The target was a cupin type-2 domain-containing protein from Verrucomicrobiota.

Target sequence: MLALRAEACHRRPMSKPLRFVTPADAFKEEYKGRTNYWLCRPGVTEAKALQVCEATLPAGEGHAFHTHPELEEMIYVLKGEVEQWVEQEKRILKAGESAHIPAGIVHATFNSSSADATILAILSPGASRGPFMVDVSDQAPWKSLRGRG

Starting minibinder: MIDLANITFEEFLELLEKNPELQAQMAELGPDFQYFLENRDKYTPSEEEQEMRQAYELFKYLQKRAAQ

A model of the two together, with the target as the first chain:
């Protein structure tokens, strides 16, 4: 429940957590060309140890090299295909295929195909003891790995 | 006075600063935000803004859902 301001607003409590999540009631984010639907995380559900995001990547878009210092992650492809990097190793992952990224390990996901791709990003634990994400795409060797500098 | 579902980012920051109860509630709903509030000196200005914007978007989402 949202604490009310002393003088102005007593009318809008925060909503309670969901158990069943549809796209209409998921926490939607637009981020650098991607559309993210948080299906599970603190504040959306009663999650304490899980964060689950469904992300749609338009053709040619992606999430550049980064790390989650305190979180491990699994990327699972729901539709289409992605160019998935874990450190300096890459694979094309198709629907039904996945990658595991240990906490602190640099990774990136790109849609190098001509159609939309949809992935499920599953992270644990439910909170980070520090920044959720650290972008390293400007640093060597990451900035040069895809040959575009 | 403020439409909380359409609050601007600047208005949200002001609301947080003036309302310790809101800070506590946001911290309970966002454990990452709780850690951030307790450890702000460990964040760069860019990282700090990212945390505040994430809290802001979550706040708006929760207000919008509560209005339904």
């Amino acid at each position: 429940m949202l604490a009310l301001r002393a003088e102005a607003c007593h009318r809008r409590p925060m909503s309670k957590p969901l158990r069943f999540v549809t796209p209409a009631d998921a926490f939607k984010e637009e981020y650098k060309g991607r559309t993210n639907y948080w299906l599970c995380r603190p504040g959306v559900t009663e999650a304490k140890a899980l964060q689950v995001c469904e992300a749609t990547l338009p053709a040619g878009e992606g999430h550049a090299f980064h790390t989650h210092p305190e979180l491990e992650e699994m990327i699972y492809v729901l539709k289409g295909e992605v160019e998935q990097w874990v450190e300096q190793e890459k694979r094309i992952l198709k629907a039904g295929e996945s990658a595991h990224i240990p906490a602190g390990i640099v990774h990136a996901t790109f849609n190098s195909s001509s159609a939309d791709a949809t992935i499920l990003a599953i992270l644990s634990p439910g909170a980070s003891r520090g920044p959720f994400m650290v972008d390293v795409s400007d640093q060597a060797p990451w900035k040069s790995l895809r040959g575009r500098g | 006075m403020i439409d909380l579902a359409n609050i601007t980012f600047e208005e949200f920051l002001e609301l947080l600063e003036k309302n310790p109860e809101l800070q506590a509630q946001m911290a309970e709903l966002g454990p990452d935000f709780q850690y951030f509030l307790e450890n702000r000196d460990k964040y760069t200005p860019s990282e700090e803004e990212q945390e505040m914007r994430q809290a802001y978007e979550l706040f708006k989402y929760l207000q919008k859902r509560a209005a339904q």

Every structure and outcome here reflects a computational prediction of the interface, and nothing was measured in a lab.

L62Q was predicted to strengthen binding and became the parent, the design on which further mutations were made. In helix 4, the binder's Leu62 had rested against target Met14 and hydrogen bonded to Ser15 through its backbone. Glutamine kept the Met14 contact while bonding to the target's Ser15 side chain and the backbone of Ser15 and Gly43. Its amide probably satisfied polar groups that a leucine side chain could not.

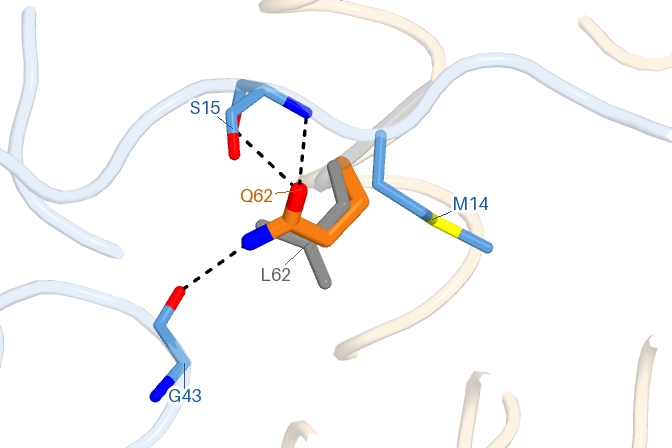
L62Q beside target Met14, Ser15 and Gly43, with the old side chain gray, the new one orange and target residues blue. Here and below, any dashes link polar atoms that lie close in one sampled model; the text goes by what most predictions agree on, which may be fewer bonds.

Q25M/Y61K ranked far lower than the parent. The binder's Tyr61, in helix 4, had lain against target Asp25, Ala26, Phe27 and Val44 and bonded to the Asp25 backbone. In helix 2, Gln25 had touched target Met14 and bonded to the Arg12 backbone. The variant could not be placed reliably, so losing the aromatic ring was a plausible cause but not an isolated one.

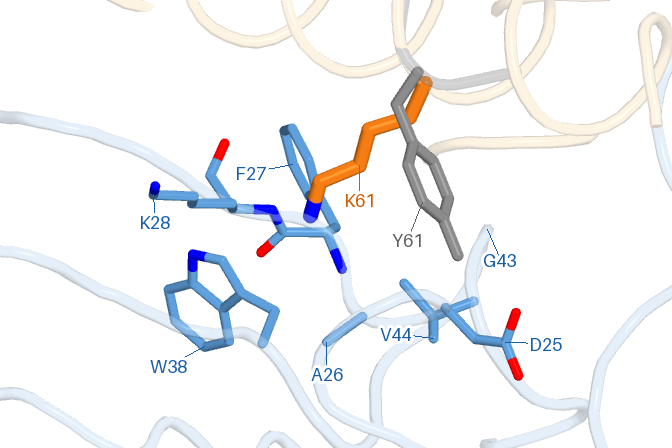
Y61K laid onto the parent's pose, near target Asp25, Ala26, Phe27 and Val44.

M26W/L58V/Q63Y was predicted to weaken binding greatly. In the parent, Leu58 of helix 4 had sat against target Phe27 and Gly43, while binder Met26 and Gln63 only grazed the region around target Met14. No dependable binding arrangement emerged. The two large rings may have been hard to accommodate, or the shorter valine may have cost packing.

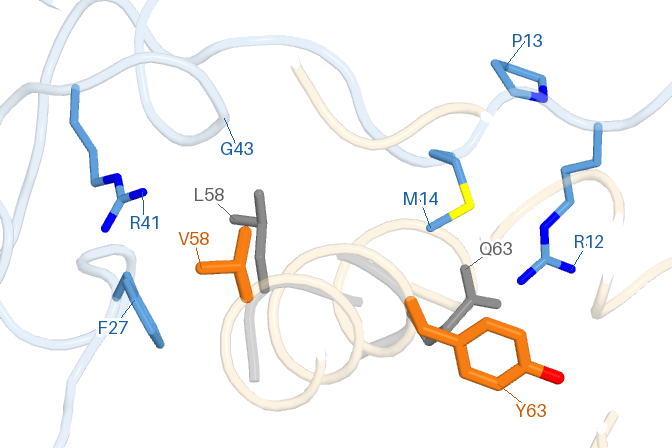
L58V and Q63Y with target Arg12, Met14, Phe27 and Gly43.

Q63E left the ranking essentially unchanged and was not kept. The helix 4 glutamine had only brushed target Arg12, Pro13 and Met14, whereas glutamate formed a salt bridge with Arg12. Meanwhile, binder Leu29 and Phe59 lost their packing against target Gly43 and Met14, respectively, which may have offset the new charge pair.

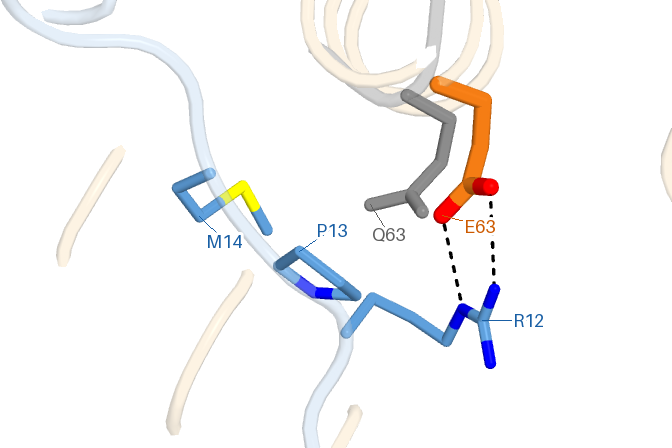
Q63E next to target Arg12, Pro13 and Met14.

With L29F, predicted binding stayed about the same, and the parent was retained. Both residues at this helix 2 position touched target Met14 and Gly43 and made a main-chain hydrogen bond with Gly43. The larger ring fitted but found no new partner.

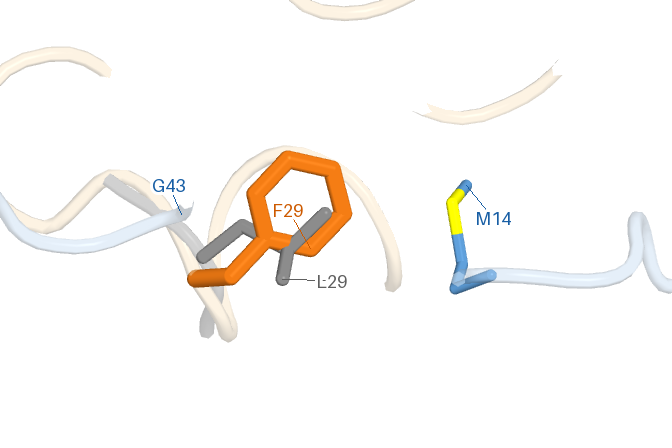
L29F alongside target Met14 and Gly43.

L22I/L29V/S46K ranked higher, and all three mutations were carried forward. In helix 2, Ile22 leaned on target Arg12, where leucine had only skimmed Met14. Binder Val29 gave up leucine's packing but preserved the backbone bond to target Gly43, and binder Met26 settled against Met14. Position 46 in helix 4 had no lasting contact before or after. Repacking of helix 2 seemed the likeliest explanation, though no single mutation could be credited.

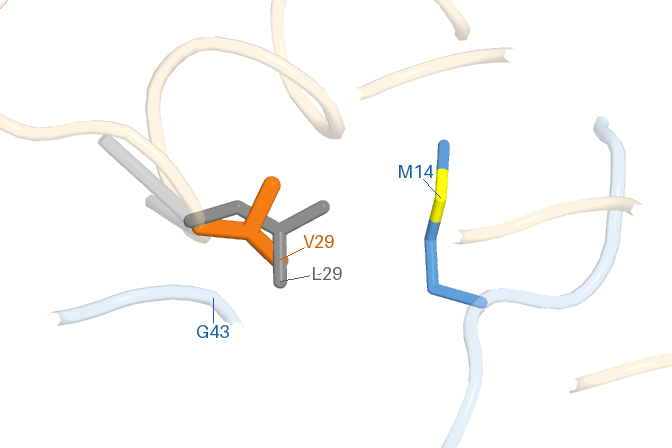
L29V with target Met14 and Gly43.

L58F was predicted to weaken binding. The binder's leucine had contacted target Phe27, and phenylalanine reached Arg41 and Gly43 as well. However, binder Gln25 and Gln63 lost hydrogen bonds to target Arg12, and Phe59 came off Met14. The extra bulk may have gained local contact at the expense of the fit nearby.

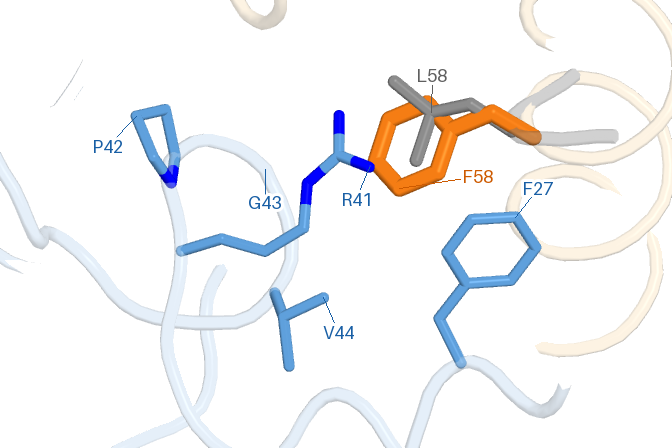
L58F among target Phe27, Arg41, Gly43 and Val44.

L15V/D32H/Y43V ranked far below the parent. Asp32 in helix 3 had touched target Ala127 and Ser128 and bonded to the Ser128 backbone, while histidine met Phe132 instead. The binder's loop residue Tyr43 had covered target Gly130 and Pro131, which valine failed to hold. Position 15 in helix 1 switched from target Leu4 to Cys9. The whole binder shifted, perhaps because its grip on the target loop around Ser128 had loosened.

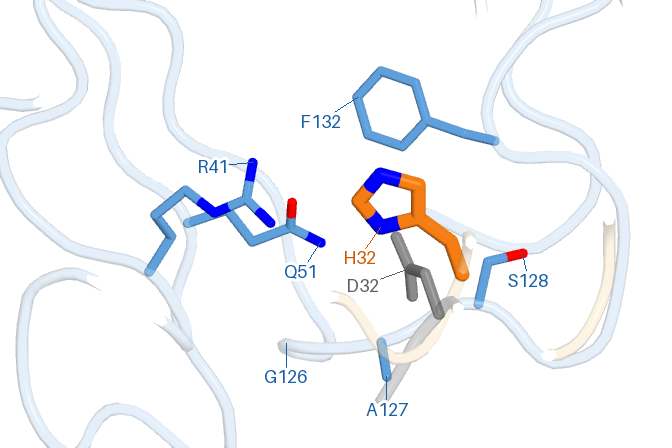
D32H near target Ala127, Ser128 and Phe132.

E47N/Q54F made no appreciable difference to the ranking and was set aside. In helix 4, Asn47 retained glutamate's contact with target Pro131 and added a bond to the Met133 backbone. Binder Gln54 had scarcely reached target Phe132, whereas phenylalanine met Phe27, Glu29, Trp38 and Arg41. Binder Phe59 lost target Met14, but the contacts did not clearly explain why so many additions brought no benefit.

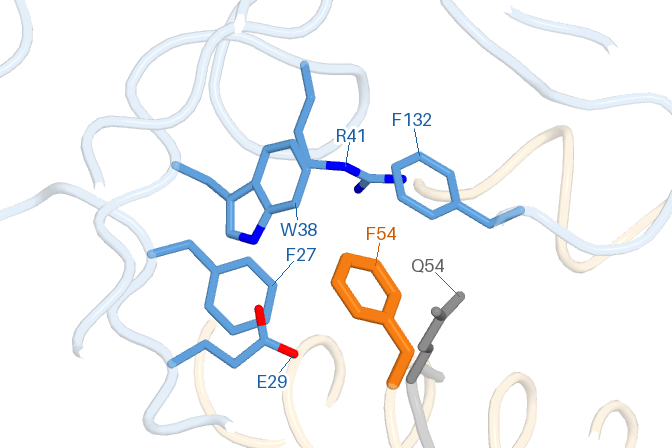
Q54F with target Phe27, Glu29, Trp38, Arg41 and Phe132.

T8S ranked about level with the parent, which stayed in place. Neither threonine nor serine at this binder loop position made a persistent contact with the target, consistent with a neutral swap.

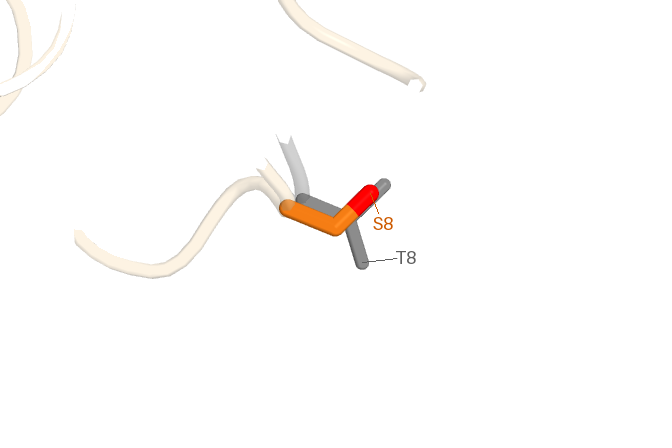
T8S, with no target residue close enough to be drawn.

Q54M/E57R was predicted to strengthen binding and became the new parent. In helix 4, Arg57 kept glutamate's contact with target Phe27 and added a salt bridge to Glu29, replacing a like charge with a complementary one. Binder Met54 lay against target Phe132, a suitable partner for a flexible nonpolar chain, which glutamine had hardly touched. Either mutation or both could have outweighed the lost bond between binder Gln63 and target Arg12.

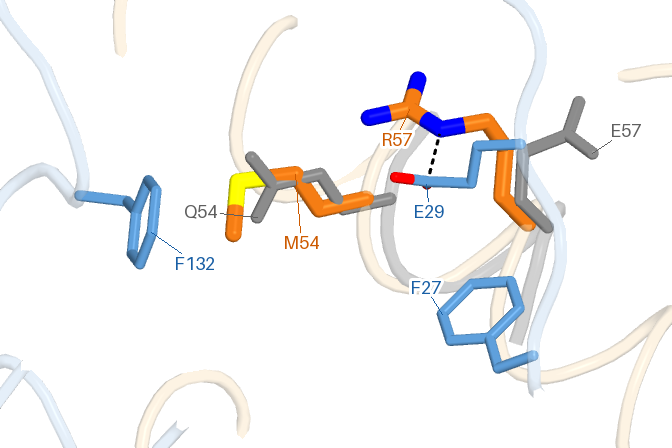
Q54M and E57R facing target Phe27, Glu29 and Phe132.

L58V, this time alone, ranked lower. Valine still touched target Phe27 but no longer reached Gly43. Binder Met54 moved from target Phe132 to Phe27, and Phe59 lost Met14. Since phenylalanine had also fared worse here, leucine's size and shape seemed to suit the site, and valine's lower helix propensity may have added to the cost.

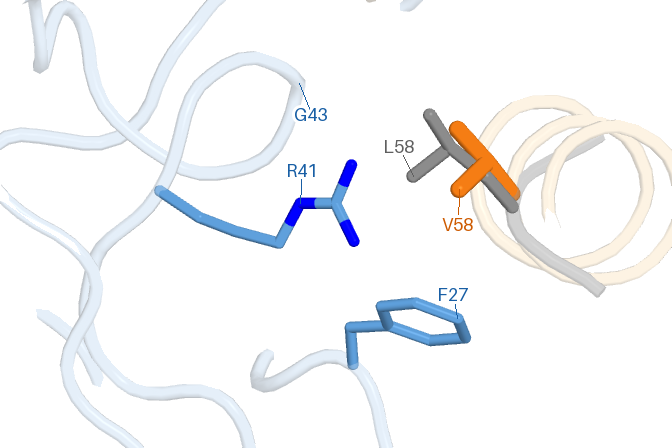
L58V beside target Phe27, Arg41 and Gly43.

For L4E/Q50F/R65L, the prediction was weaker binding. Near the end of helix 4, Arg65 had hydrogen bonded to target Ser15 and the Lys16 backbone. Leucine touched Ser15, Leu18 and Asp25 but could supply neither bond. The binder's loop residue Glu4 gained a salt bridge with target Arg12, while Phe50 in helix 4 traded glutamine's bond to the Met133 backbone for contact with Phe132. The lost hydrogen bonds may have mattered more than these gains.

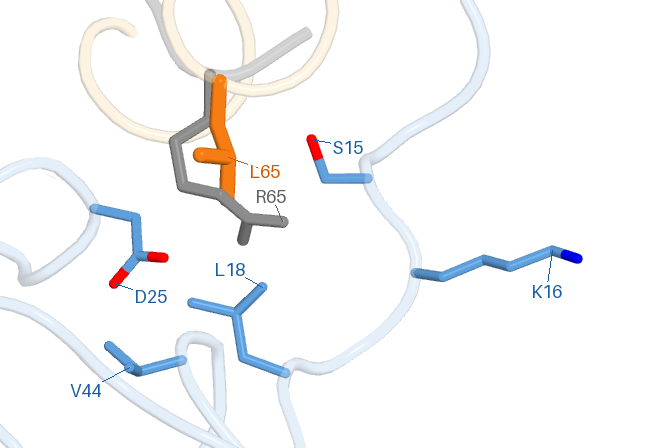
R65L near target Ser15, Lys16, Leu18 and Asp25.

D32Y/F59W/Q62T fell far down the ranking. Binder Tyr32 reached new target residues, including Gln51 and Leu71, but lacked aspartate's bond to the Ser128 backbone. In helix 4, Trp59 met target Cys9 instead of Met14, and Thr62 kept Met14 while losing glutamine's bonds to Ser15 and Gly43. Threonine was probably too short to bridge those groups, although its share of the drop could not be separated.

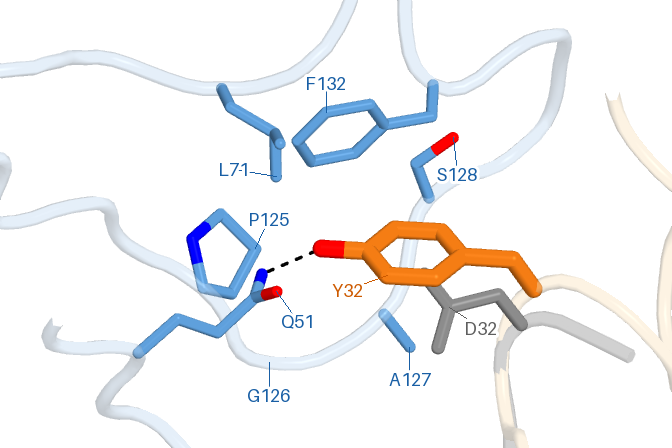
D32Y among target Gln51, Leu71, Ala127, Ser128 and Phe132.

D32N/Y35N/Q50D was predicted to weaken binding sharply. Binder Asn32 held the bond to the target's Ser128 backbone but lost Ala127. Also in helix 3, Tyr35 had lain along target Arg129 and Gly130, whereas asparagine touched Ser128 and Arg129 and bonded to the Ser128 backbone. Binder Asp50 lost glutamine's hold on target Met133 entirely. The shorter side chains at 35 and 50 may have covered this loop too poorly.

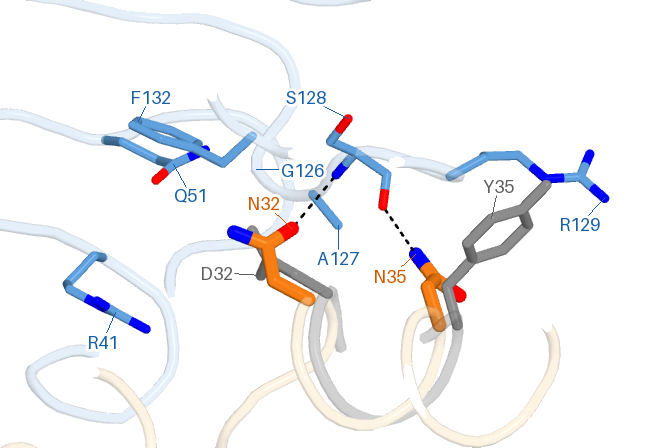
D32N and Y35N by target Ala127, Ser128 and Arg129.

F59M/Q62K/A66L ranked lower than the parent. Within helix 4, Met59 kept little of phenylalanine's contact with target Met14, while Leu66 extended alanine's Ser15 contact to Pro13 and Met14. Binder Lys62 still bonded to the target backbone at Ser15 and Gly43, but Val29 lost its main-chain bond to Gly43. A disturbed fit around these target loops was a possible cause.

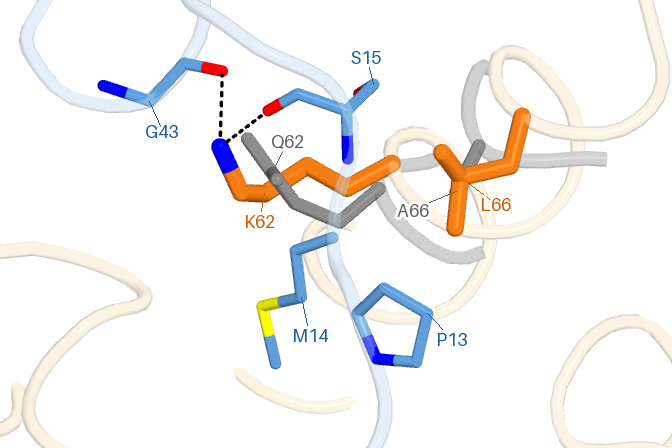
Q62K and A66L with target Pro13, Met14, Ser15 and Gly43.

M26F had no clear effect on predicted binding and was not adopted. Phenylalanine in helix 2 rested on target Met14 just as methionine had. Binder Leu58 picked up target Arg41 while Phe59 lost Met14, which suggested a roughly even exchange.

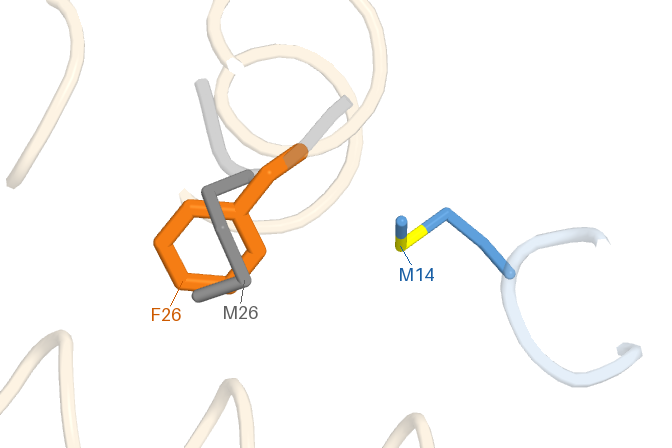
M26F next to target Met14.

I22L/P31W/Q50W was predicted to weaken binding. Pro31 in helix 3 had nestled against target Pro42 and Ala127, but tryptophan there found no stable contact. Binder Trp50 touched target Tyr31, Phe132 and Met133 without glutamine's backbone bond, and position 22 went from no regular contact to grazing target Met14. The binder shifted and its Asp32 let go of target Ala127 and Ser128, possibly to make room for the bulky rings.

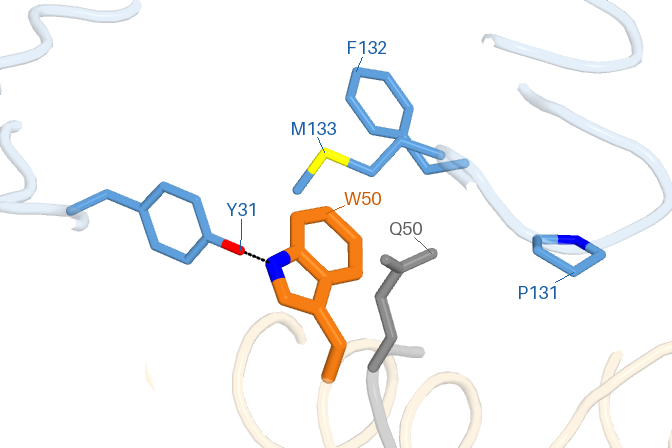
Q50W near target Tyr31, Pro131, Phe132 and Met133.

The best design overall was the parent established by Q54M/E57R, carrying L22I/L29V/S46K/Q54M/E57R/L62Q. It ranked far higher than the start, and its interface was predicted with confidence.

Final sequence: MIDLANITFEEFLELLEKNPEIQAQMAEVGPDFQYFLENRDKYTPKEEEQEMRMAYRLFKYQQKRAAQ

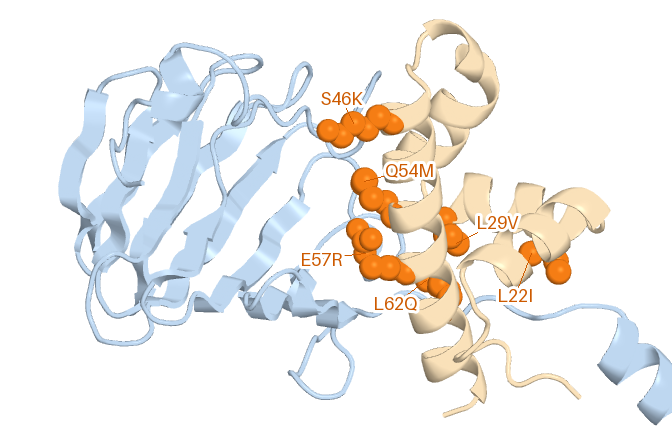
The final complex, with the target pale blue, the binder pale orange and side chains that differ from the start as orange spheres.

For this target, the predictions favored hydrogen bonds to loop backbones, supported by closely fitted packing. Binder position 62 did best as glutamine, bridging target Ser15 and Gly43, the only gain traced to a single mutation. Around it, binder Met26, Val29 and Phe59 gave target Met14 nonpolar neighbors, with phenylalanine tolerated at 26 and 29, and Arg65 bonded to target Ser15 and Lys16. At target Phe27, the preferred binder residues were an aromatic Tyr61 and a medium-sized Leu58. A positive Arg57 facing target Glu29 and a flexible Met54 against Phe132 were favored as a pair.

Along the target loop from Ala127 to Met133, the best design kept a compact Pro31, hydrogen bonding from Asp32 and Gln50, and the rings of Tyr35 and Tyr43. The evidence for these binder residues, as for 59, 61 and 65, came only from combined mutations. The predictions disfavored valine or phenylalanine at 58, along with variants that removed interface tyrosines or traded bonds to the target backbone for bulk. Extra contacts or a new salt bridge did not by themselves ensure a higher rank.